Designing a minibinder against a bacterial transcriptional regulator

The surface this binder covers is mostly helical, a patch of hydrophobic side chains with charged and polar residues around it. It belongs to our target, a bacterial transcriptional regulator.

The target sequence: MRRDVFQAIADPIRREIIQVLAEAPLTVNAVAERFEISRPAVSKHLKILEECGIVIIHQQGRERFCQIQPSSLIPAFMWIDQYRKLWEARLDSFEEYLNELQQSKEPTEDNQVNTNQLKTNKKEDE

The starting binder, 70 residues long: MSAEEIIKEFEEVAEKFEKKGDAENAELVEIAILLFEVIMGPDSGLSKKEKKQLMKIGMKILKKFKKLLQ

Computed backbone of the complex, before any changes:
């Protein structure tokens, strides 16, 4: 990818464009009409999506058709699984993650998972 | 669990974050829903094996968000 997929989808308008194109390919004009934004603004959003590979745009006659490329979204989806702010939320957790990256290991075979249960709890709390 | 069921649970989780006023996590859940829906869609070009793997990842993400709600 030449442009960061996750940065591209951080914009709510670009996410809505993706959602609409996932239903069916549309022309650039049809996209602009659905969102009530100017054609230059639509073209800018679509160019960003095209540069990161999320959308393919090709000319057919006088019209430009936009089509989603779903596989380009897989890395962003996997990033959500692997990156942590939403599981923990704190600088402490983030710093621990960075330290793990520097040590490199990852738990491929660690089915035992860290049952530290630091946070479990608590059936006895009852 | 089907992809449609996973999406429905993600939607419920996003709604719960919104009701709690946690806009950041609600938005992140909405991003996960969008990505999952598009990737799992009929024209994604992914093999059955790849879609099965992505469903497992989707369930993992869902479980993690549910933990944050508690």
């Amino acid at each position: 990818m030449r442009r960061d997929v996750f940065q591209a989808i951080a914009d709510p308008i670009r996410r809505e464009i993706i959602q609409v194109l996932a239903e069916a390919p549309l022309t650039v004009n049809a996209v602009a009409e659905r969102f009530e934004i100017s054609r230059p603004a639509v073209s800018k959003h679509l160019k960003i999506l095209e540069e990161c590979g999320i959308v393919i745009i090709h000319q057919q006659g006088r019209e430009r058709f936009c089509q989603i490329q779903p596989s380009s979204l897989i890395p962003a989806f996997m990033w959500i699984d692997q990156y942590r702010k939403l599981w923990e939320a704190r600088l402490d957790s983030f710093e621990e993650y960075l330290n793990e990256l520097q040590q490199s290991k990852e738990p491929t075979e660690d089915n035992q998972v860290n049952t530290n249960q630091l946070k479990t709890n608590k059936k006895e709390d009852e | 669990m089907s992809a449609e069921e996973i999406i429905k649970e993600f939607e419920e989780v996003a709604e719960k974050f919104e009701k709690k006023g946690d806009a950041e996590n609600a938005e992140l859940v909405e991003i996960a829903i969008l990505l999952f829906e598009v990737i799992m869609g009929p024209d994604s070009g992914l093999s059955k094996k790849e879609k099965k793997q992505l469903m497992k990842i989707g369930m993992k993400i869902l479980k993690k968000f549910k933990k944050l709600l508690q």

Every structure and binding effect here is computed, and none is measured. Each round makes one or two swaps in the parent sequence, the best design so far.

Round 1: what happens with E27K in helix 2 and I61V in helix 3?

Result: predicted binding is far weaker. In the parent, Glu27 forms a salt bridge with target Arg15, and Ile61 rests against target Phe77, Ile80 and Asp81. The variant cannot be placed reliably. Charge repulsion, lost packing or both could be responsible.

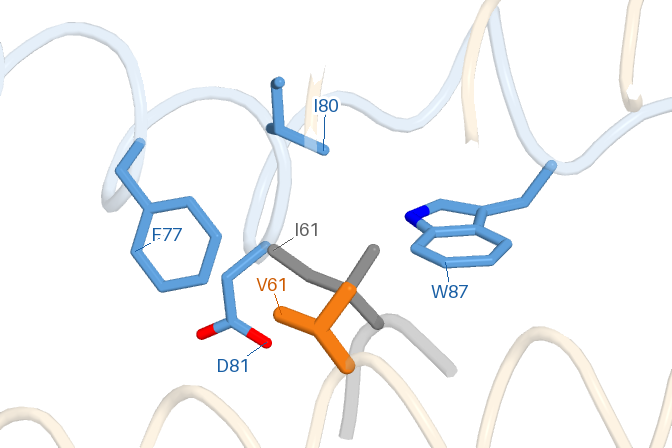
I61V near target Phe77, Ile80, Asp81 and Trp87, with the old side chain gray, the new one orange and target residues blue. The close-ups each come from a single predicted structure, whose polar contacts are dashed; some don't hold up in repeat predictions, and the text doesn't count them.

Round 2: how do I39L and I57V fare?

Result: the modelled interaction gets stronger, and this becomes the parent sequence. Leu39 in helix 2 keeps isoleucine's contacts with target Leu73, Ile74 and Phe77. Val57 in helix 3 keeps target Phe77 and Met78 and adds Asp81. The fit may be better, but neither swap can be credited alone.

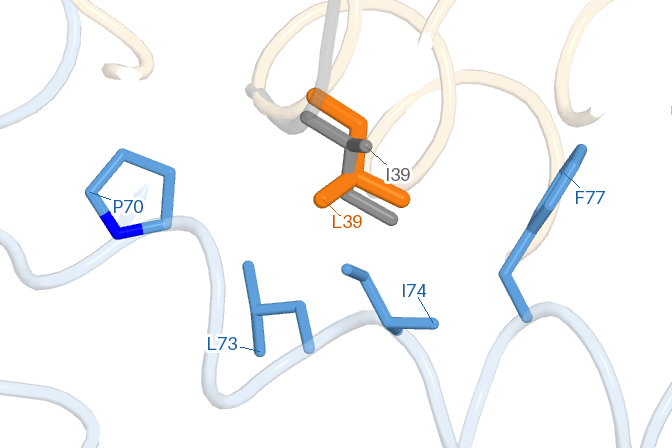
I39L beside target Pro70, Leu73, Ile74 and Phe77.

Round 3: what does G58Y do in helix 3?

Result: it is predicted to be very damaging. Gly58 only grazes target Phe77, and with tyrosine there is no dependable binding pose. There is probably no room for a large ring.

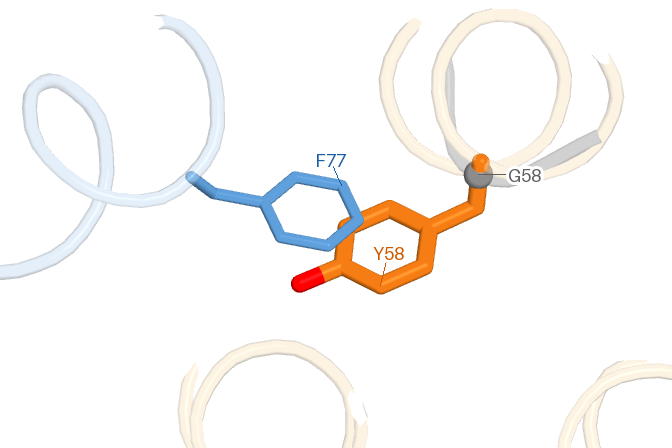
G58Y overlaid on the parent's pose, beside target Phe77.

Round 4: what about L28V in helix 2?

Result: it scores below the parent. Leu28 lies against target Tyr83, whereas Val28 just brushes target Ile80. The shorter side chain seems to lack the necessary reach.

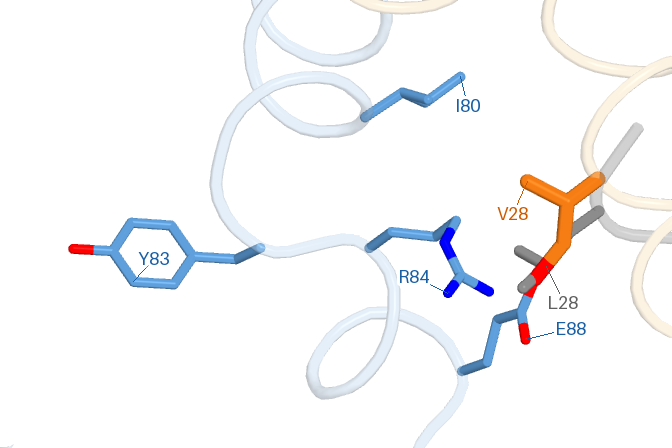
L28V with target Ile80, Tyr83, Arg84 and Glu88.

Round 5: what follows from F65I and L68F, late in helix 3?

Result: the predicted effect is strongly negative. Neither original residue has a consistent target contact in this parent. Both replacements meet target Trp87, and Phe68 also reaches target Leu91. These added contacts do not explain the decline.

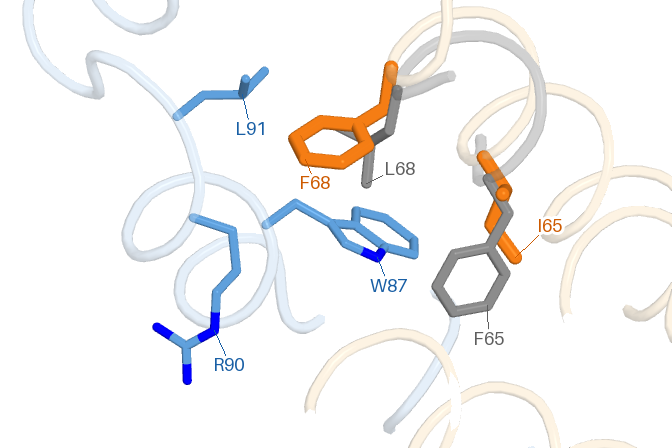
L68F and F65I near target Trp87, Arg90 and Leu91, with the parent overlaid on the new pose.

Round 6: how does the binder respond to L34D and F65L?

Result: predicted binding is much weaker, and the variant's placement is uncertain. Leu34 in helix 2 sits against target Arg15, Ile18 and Gln19, while Phe65 has no regular target partner. Losing hydrophobic packing at 34 is a plausible cause, though the swaps are not tested separately.

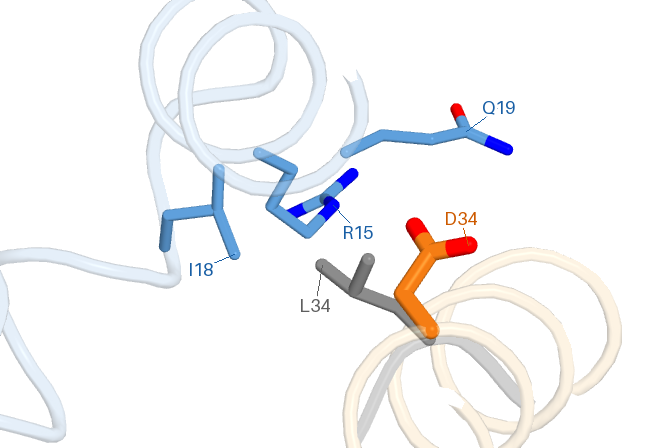
L34D overlaid on the parent's pose, with target Arg15, Ile18 and Gln19.

Round 7: what is the effect of G58A?

Result: the modelled interaction gets weaker. Alanine packs against target Phe77, which glycine hardly reaches. Together with the tyrosine result, this suggests that even a methyl group crowds this spot.

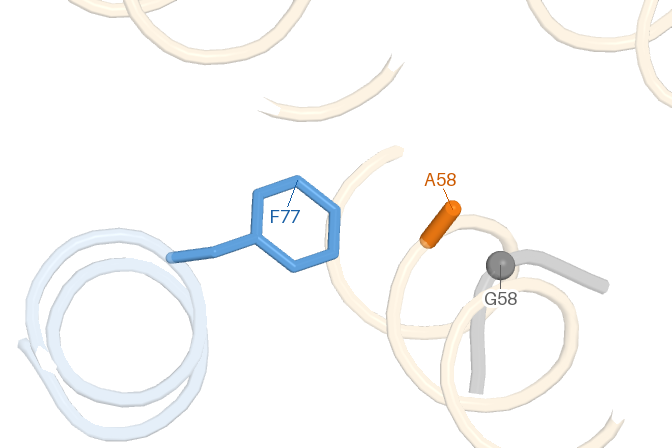
G58A next to target Phe77.

Round 8: what do A32V and L39F do in helix 2?

Result: the pair scores far below the parent, with no trustworthy pose. Ala32 lightly touches target Phe77 and Ile80, and Leu39 nestles among target Leu73, Ile74 and Phe77. Both swaps add bulk, so either might overfill the interface.

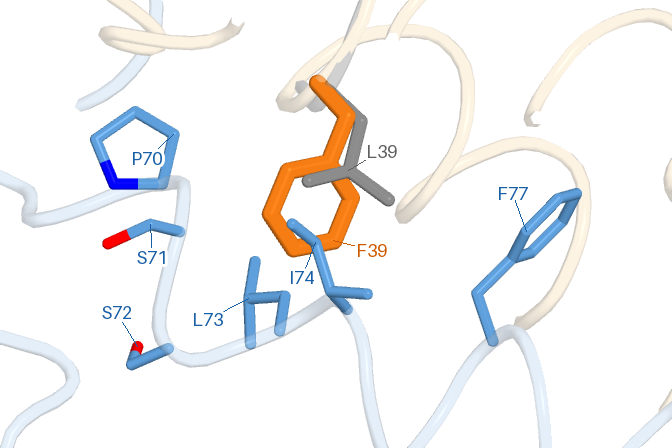
L39F overlaid on the parent's pose, with target Pro70, Ser71, Ser72, Leu73, Ile74 and Phe77.

Round 9: how about S44P, in the loop between helices 2 and 3?

Result: it is predicted to be damaging. Ser44 rests on target Pro70, which the new proline only skims. Binder Leu39, Leu46 and Leu54 also lose contact with target Leu73, Ile74 and Phe77, respectively. Proline's restricted backbone may reshape the loop and shift its neighbours.

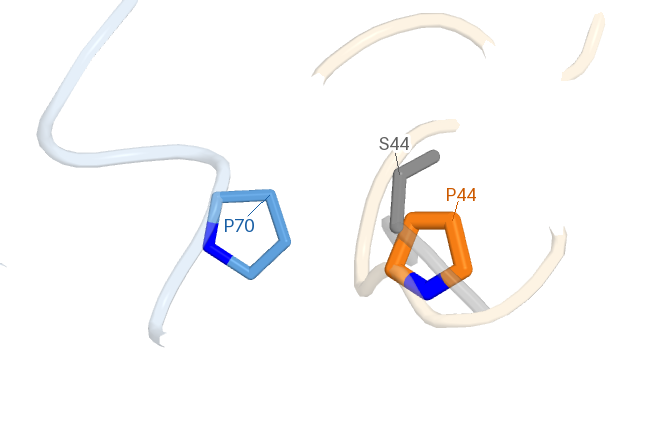
S44P beside target Pro70.

Round 10: what happens with L34F?

Result: predicted binding is stronger, and the swap joins I39L and I57V in the parent sequence. Phe34 retains target Arg15, Ile18 and Gln19 and also reaches Ile9. Nearby, binder Val38 trades target Pro70 for Ile18. The larger ring appears to fill this partly hydrophobic site more completely.

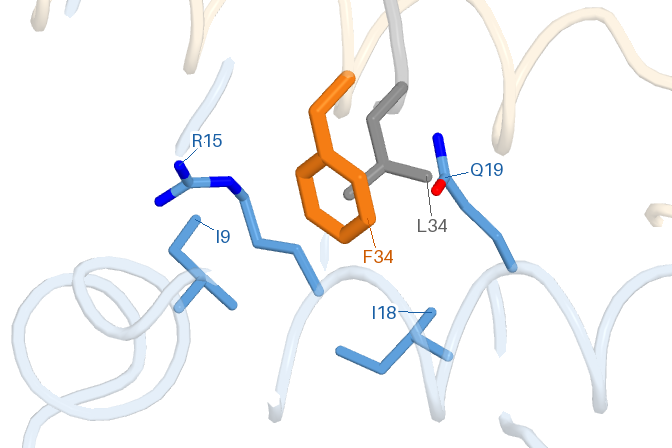
L34F among target Ile9, Arg15, Ile18 and Gln19.

Round 11: how does L68Q fare?

Result: the predicted effect is negative. Leu68 scarcely meets target Arg84, while Gln68 hydrogen bonds to it. However, binder Lys64 loses its hydrogen bond to the backbone of target Asp81, which may outweigh the gain.

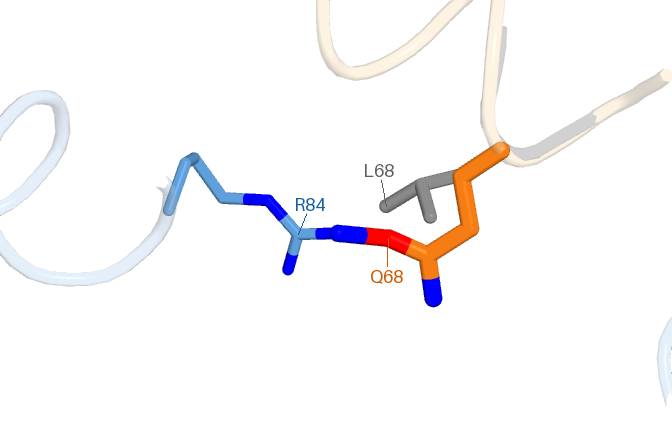
L68Q near target Arg84, with the parent overlaid on the new pose.

Round 12: what does L46F do in the loop?

Result: it scores below the parent. Leu46 contacts target Ile74, and phenylalanine adds Pro70 and Ser71. Meanwhile, binder Leu28, Leu39 and Val57 lose target Ile80, Leu73 and Asp81, respectively. Accommodating the ring may cost packing elsewhere.

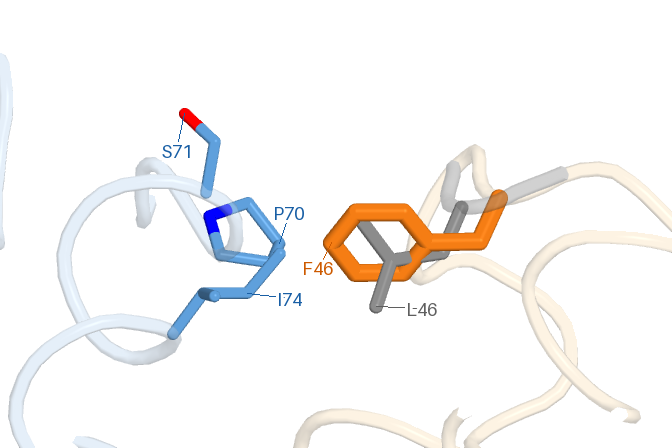
L46F with target Pro70, Ser71 and Ile74.

Round 13: what about S44G together with L46E?

Result: the modelled interaction gets much weaker. The loop's packing against target Pro70 and Ile74 fades to glancing contact, although binder Lys64 gains target Trp87. Glycine may loosen the loop, and charged glutamate probably suits Ile74 poorly, but their effects cannot be separated.

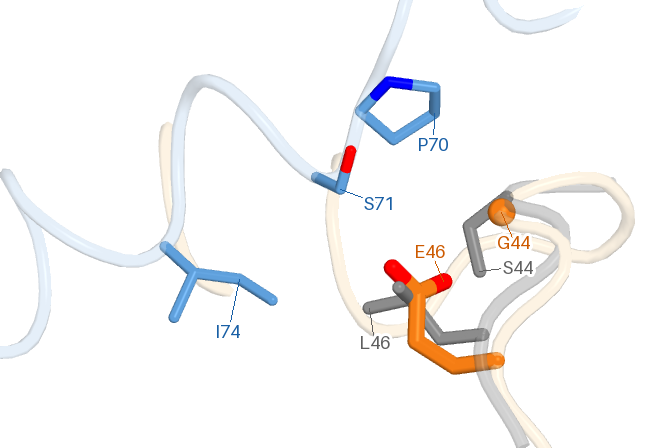
L46E and S44G beside target Pro70, Ser71 and Ile74.

Round 14: what comes of K16L in helix 1?

Result: predicted binding is weaker. Neither side chain makes lasting contact with the target. Elsewhere, target Arg84 exchanges binder Lys64 for Leu28, and binder Val57 loses target Asp81. The effect is presumably indirect, and the contacts give no clear cause.

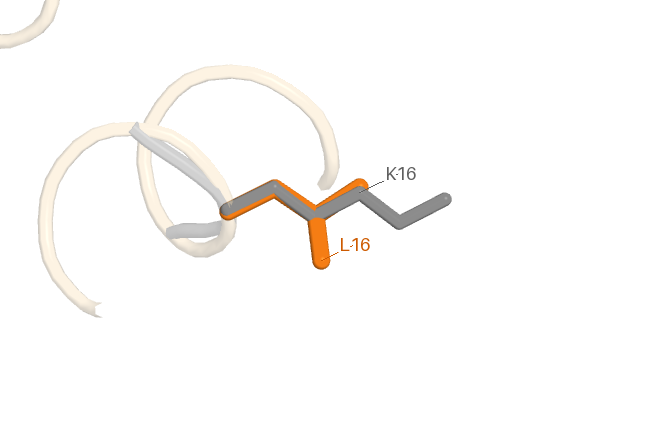
K16L with the parent overlaid on the new pose and no target residue close enough to draw.

Round 15: how does K60R in helix 3 compare?

Result: it is predicted to be tolerated, scoring about level with the parent, which stays unchanged. Lys60 lies near the like charge of target Lys85, whereas arginine forms a salt bridge with target Asp81. Binder Lys64 and Phe65 also gain target Trp87. These attractive-looking changes bring no clear benefit.

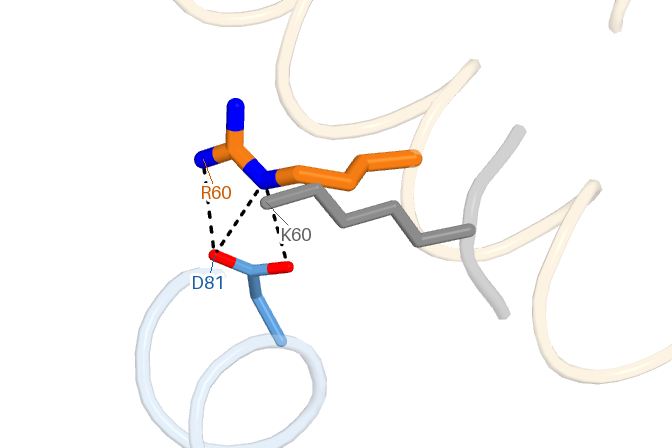
K60R next to target Asp81.

Round 16: what is the effect of K64S in helix 3?

Result: the modelled interaction gets weaker. Lys64 engages target Asp81 through a salt bridge and a backbone hydrogen bond, and lies along target Arg84 and Glu88. Serine makes only a hydrogen bond to Asp81, and binder Val57 and Ile61 lose contact with that residue. Binder Leu28 gains target Arg84 and Trp87, apparently too little to replace lysine's reach and charge.

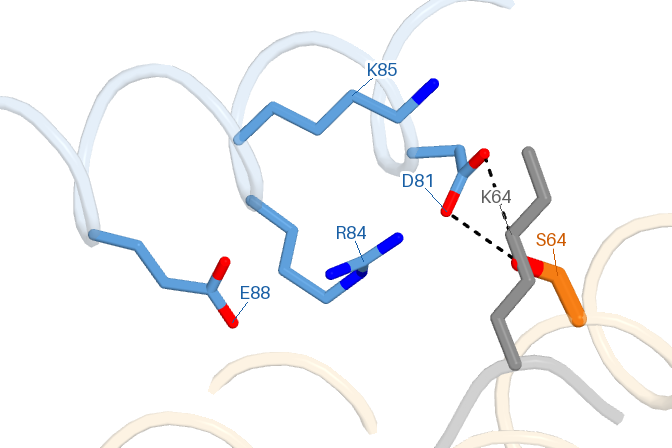
K64S with target Asp81, Arg84, Lys85 and Glu88.

Round 17: what does L39K do?

Result: it is predicted to be severely damaging. Leu39 sits among target Pro70, Leu73, Ile74 and Phe77, and the lysine variant has no reliable placement. Burying a charge in such nonpolar surroundings is probably too costly.

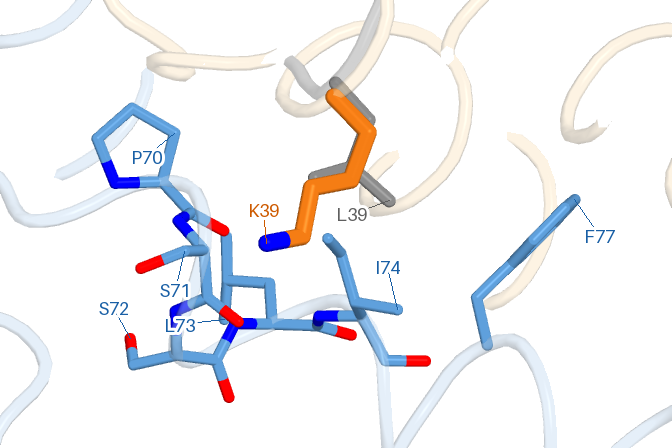
L39K overlaid on the parent's pose, with target Pro70, Ser71, Ser72, Leu73, Ile74 and Phe77.

The best design overall comes from round 10 and carries L34F, I39L and I57V. Its predicted binding is far stronger than that of the starting binder, and its interface is modelled with confidence.

The final sequence: MSAEEIIKEFEEVAEKFEKKGDAENAELVEIAIFLFEVLMGPDSGLSKKEKKQLMKVGMKILKKFKKLLQ

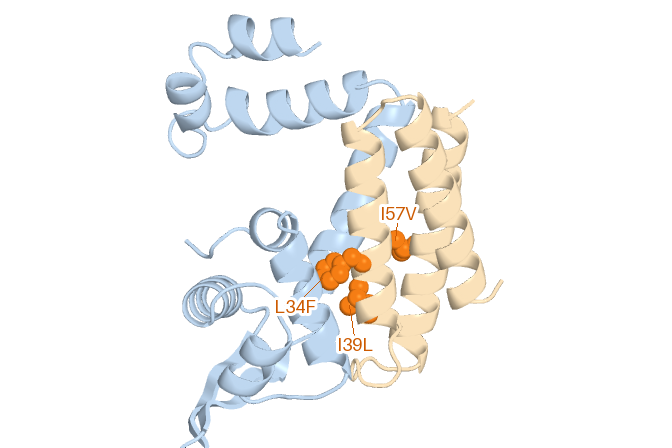
The final complex, with the target pale blue, the binder pale orange and the side chains changed by L34F, I39L and I57V as orange spheres.

What does this target want? The predictions favor a hydrophobic face on binder helices 2 and 3, with Leu35, Phe36, Leu39, Leu54, Val57 and Ile61 gathered around target Phe77. On the binder, they prefer an aromatic ring at 34, a medium aliphatic side chain at 39, leucine's reach at 28 and glycine at 58. Loop residues Ser44 and Leu46 cover target Pro70 and Ile74, while a long, positive side chain at 64 pairs with target Asp81. Position 60 accepts lysine or arginine.

The predictions argue against lysine at 39, added bulk at 58, proline at 44 and phenylalanine at 46. Acidic residues at 34 or 46 and a ring at 39 also look unfavorable, though each appears only alongside another swap. Extra contacts alone are a poor guide, since several variants gain them and still score below their parent.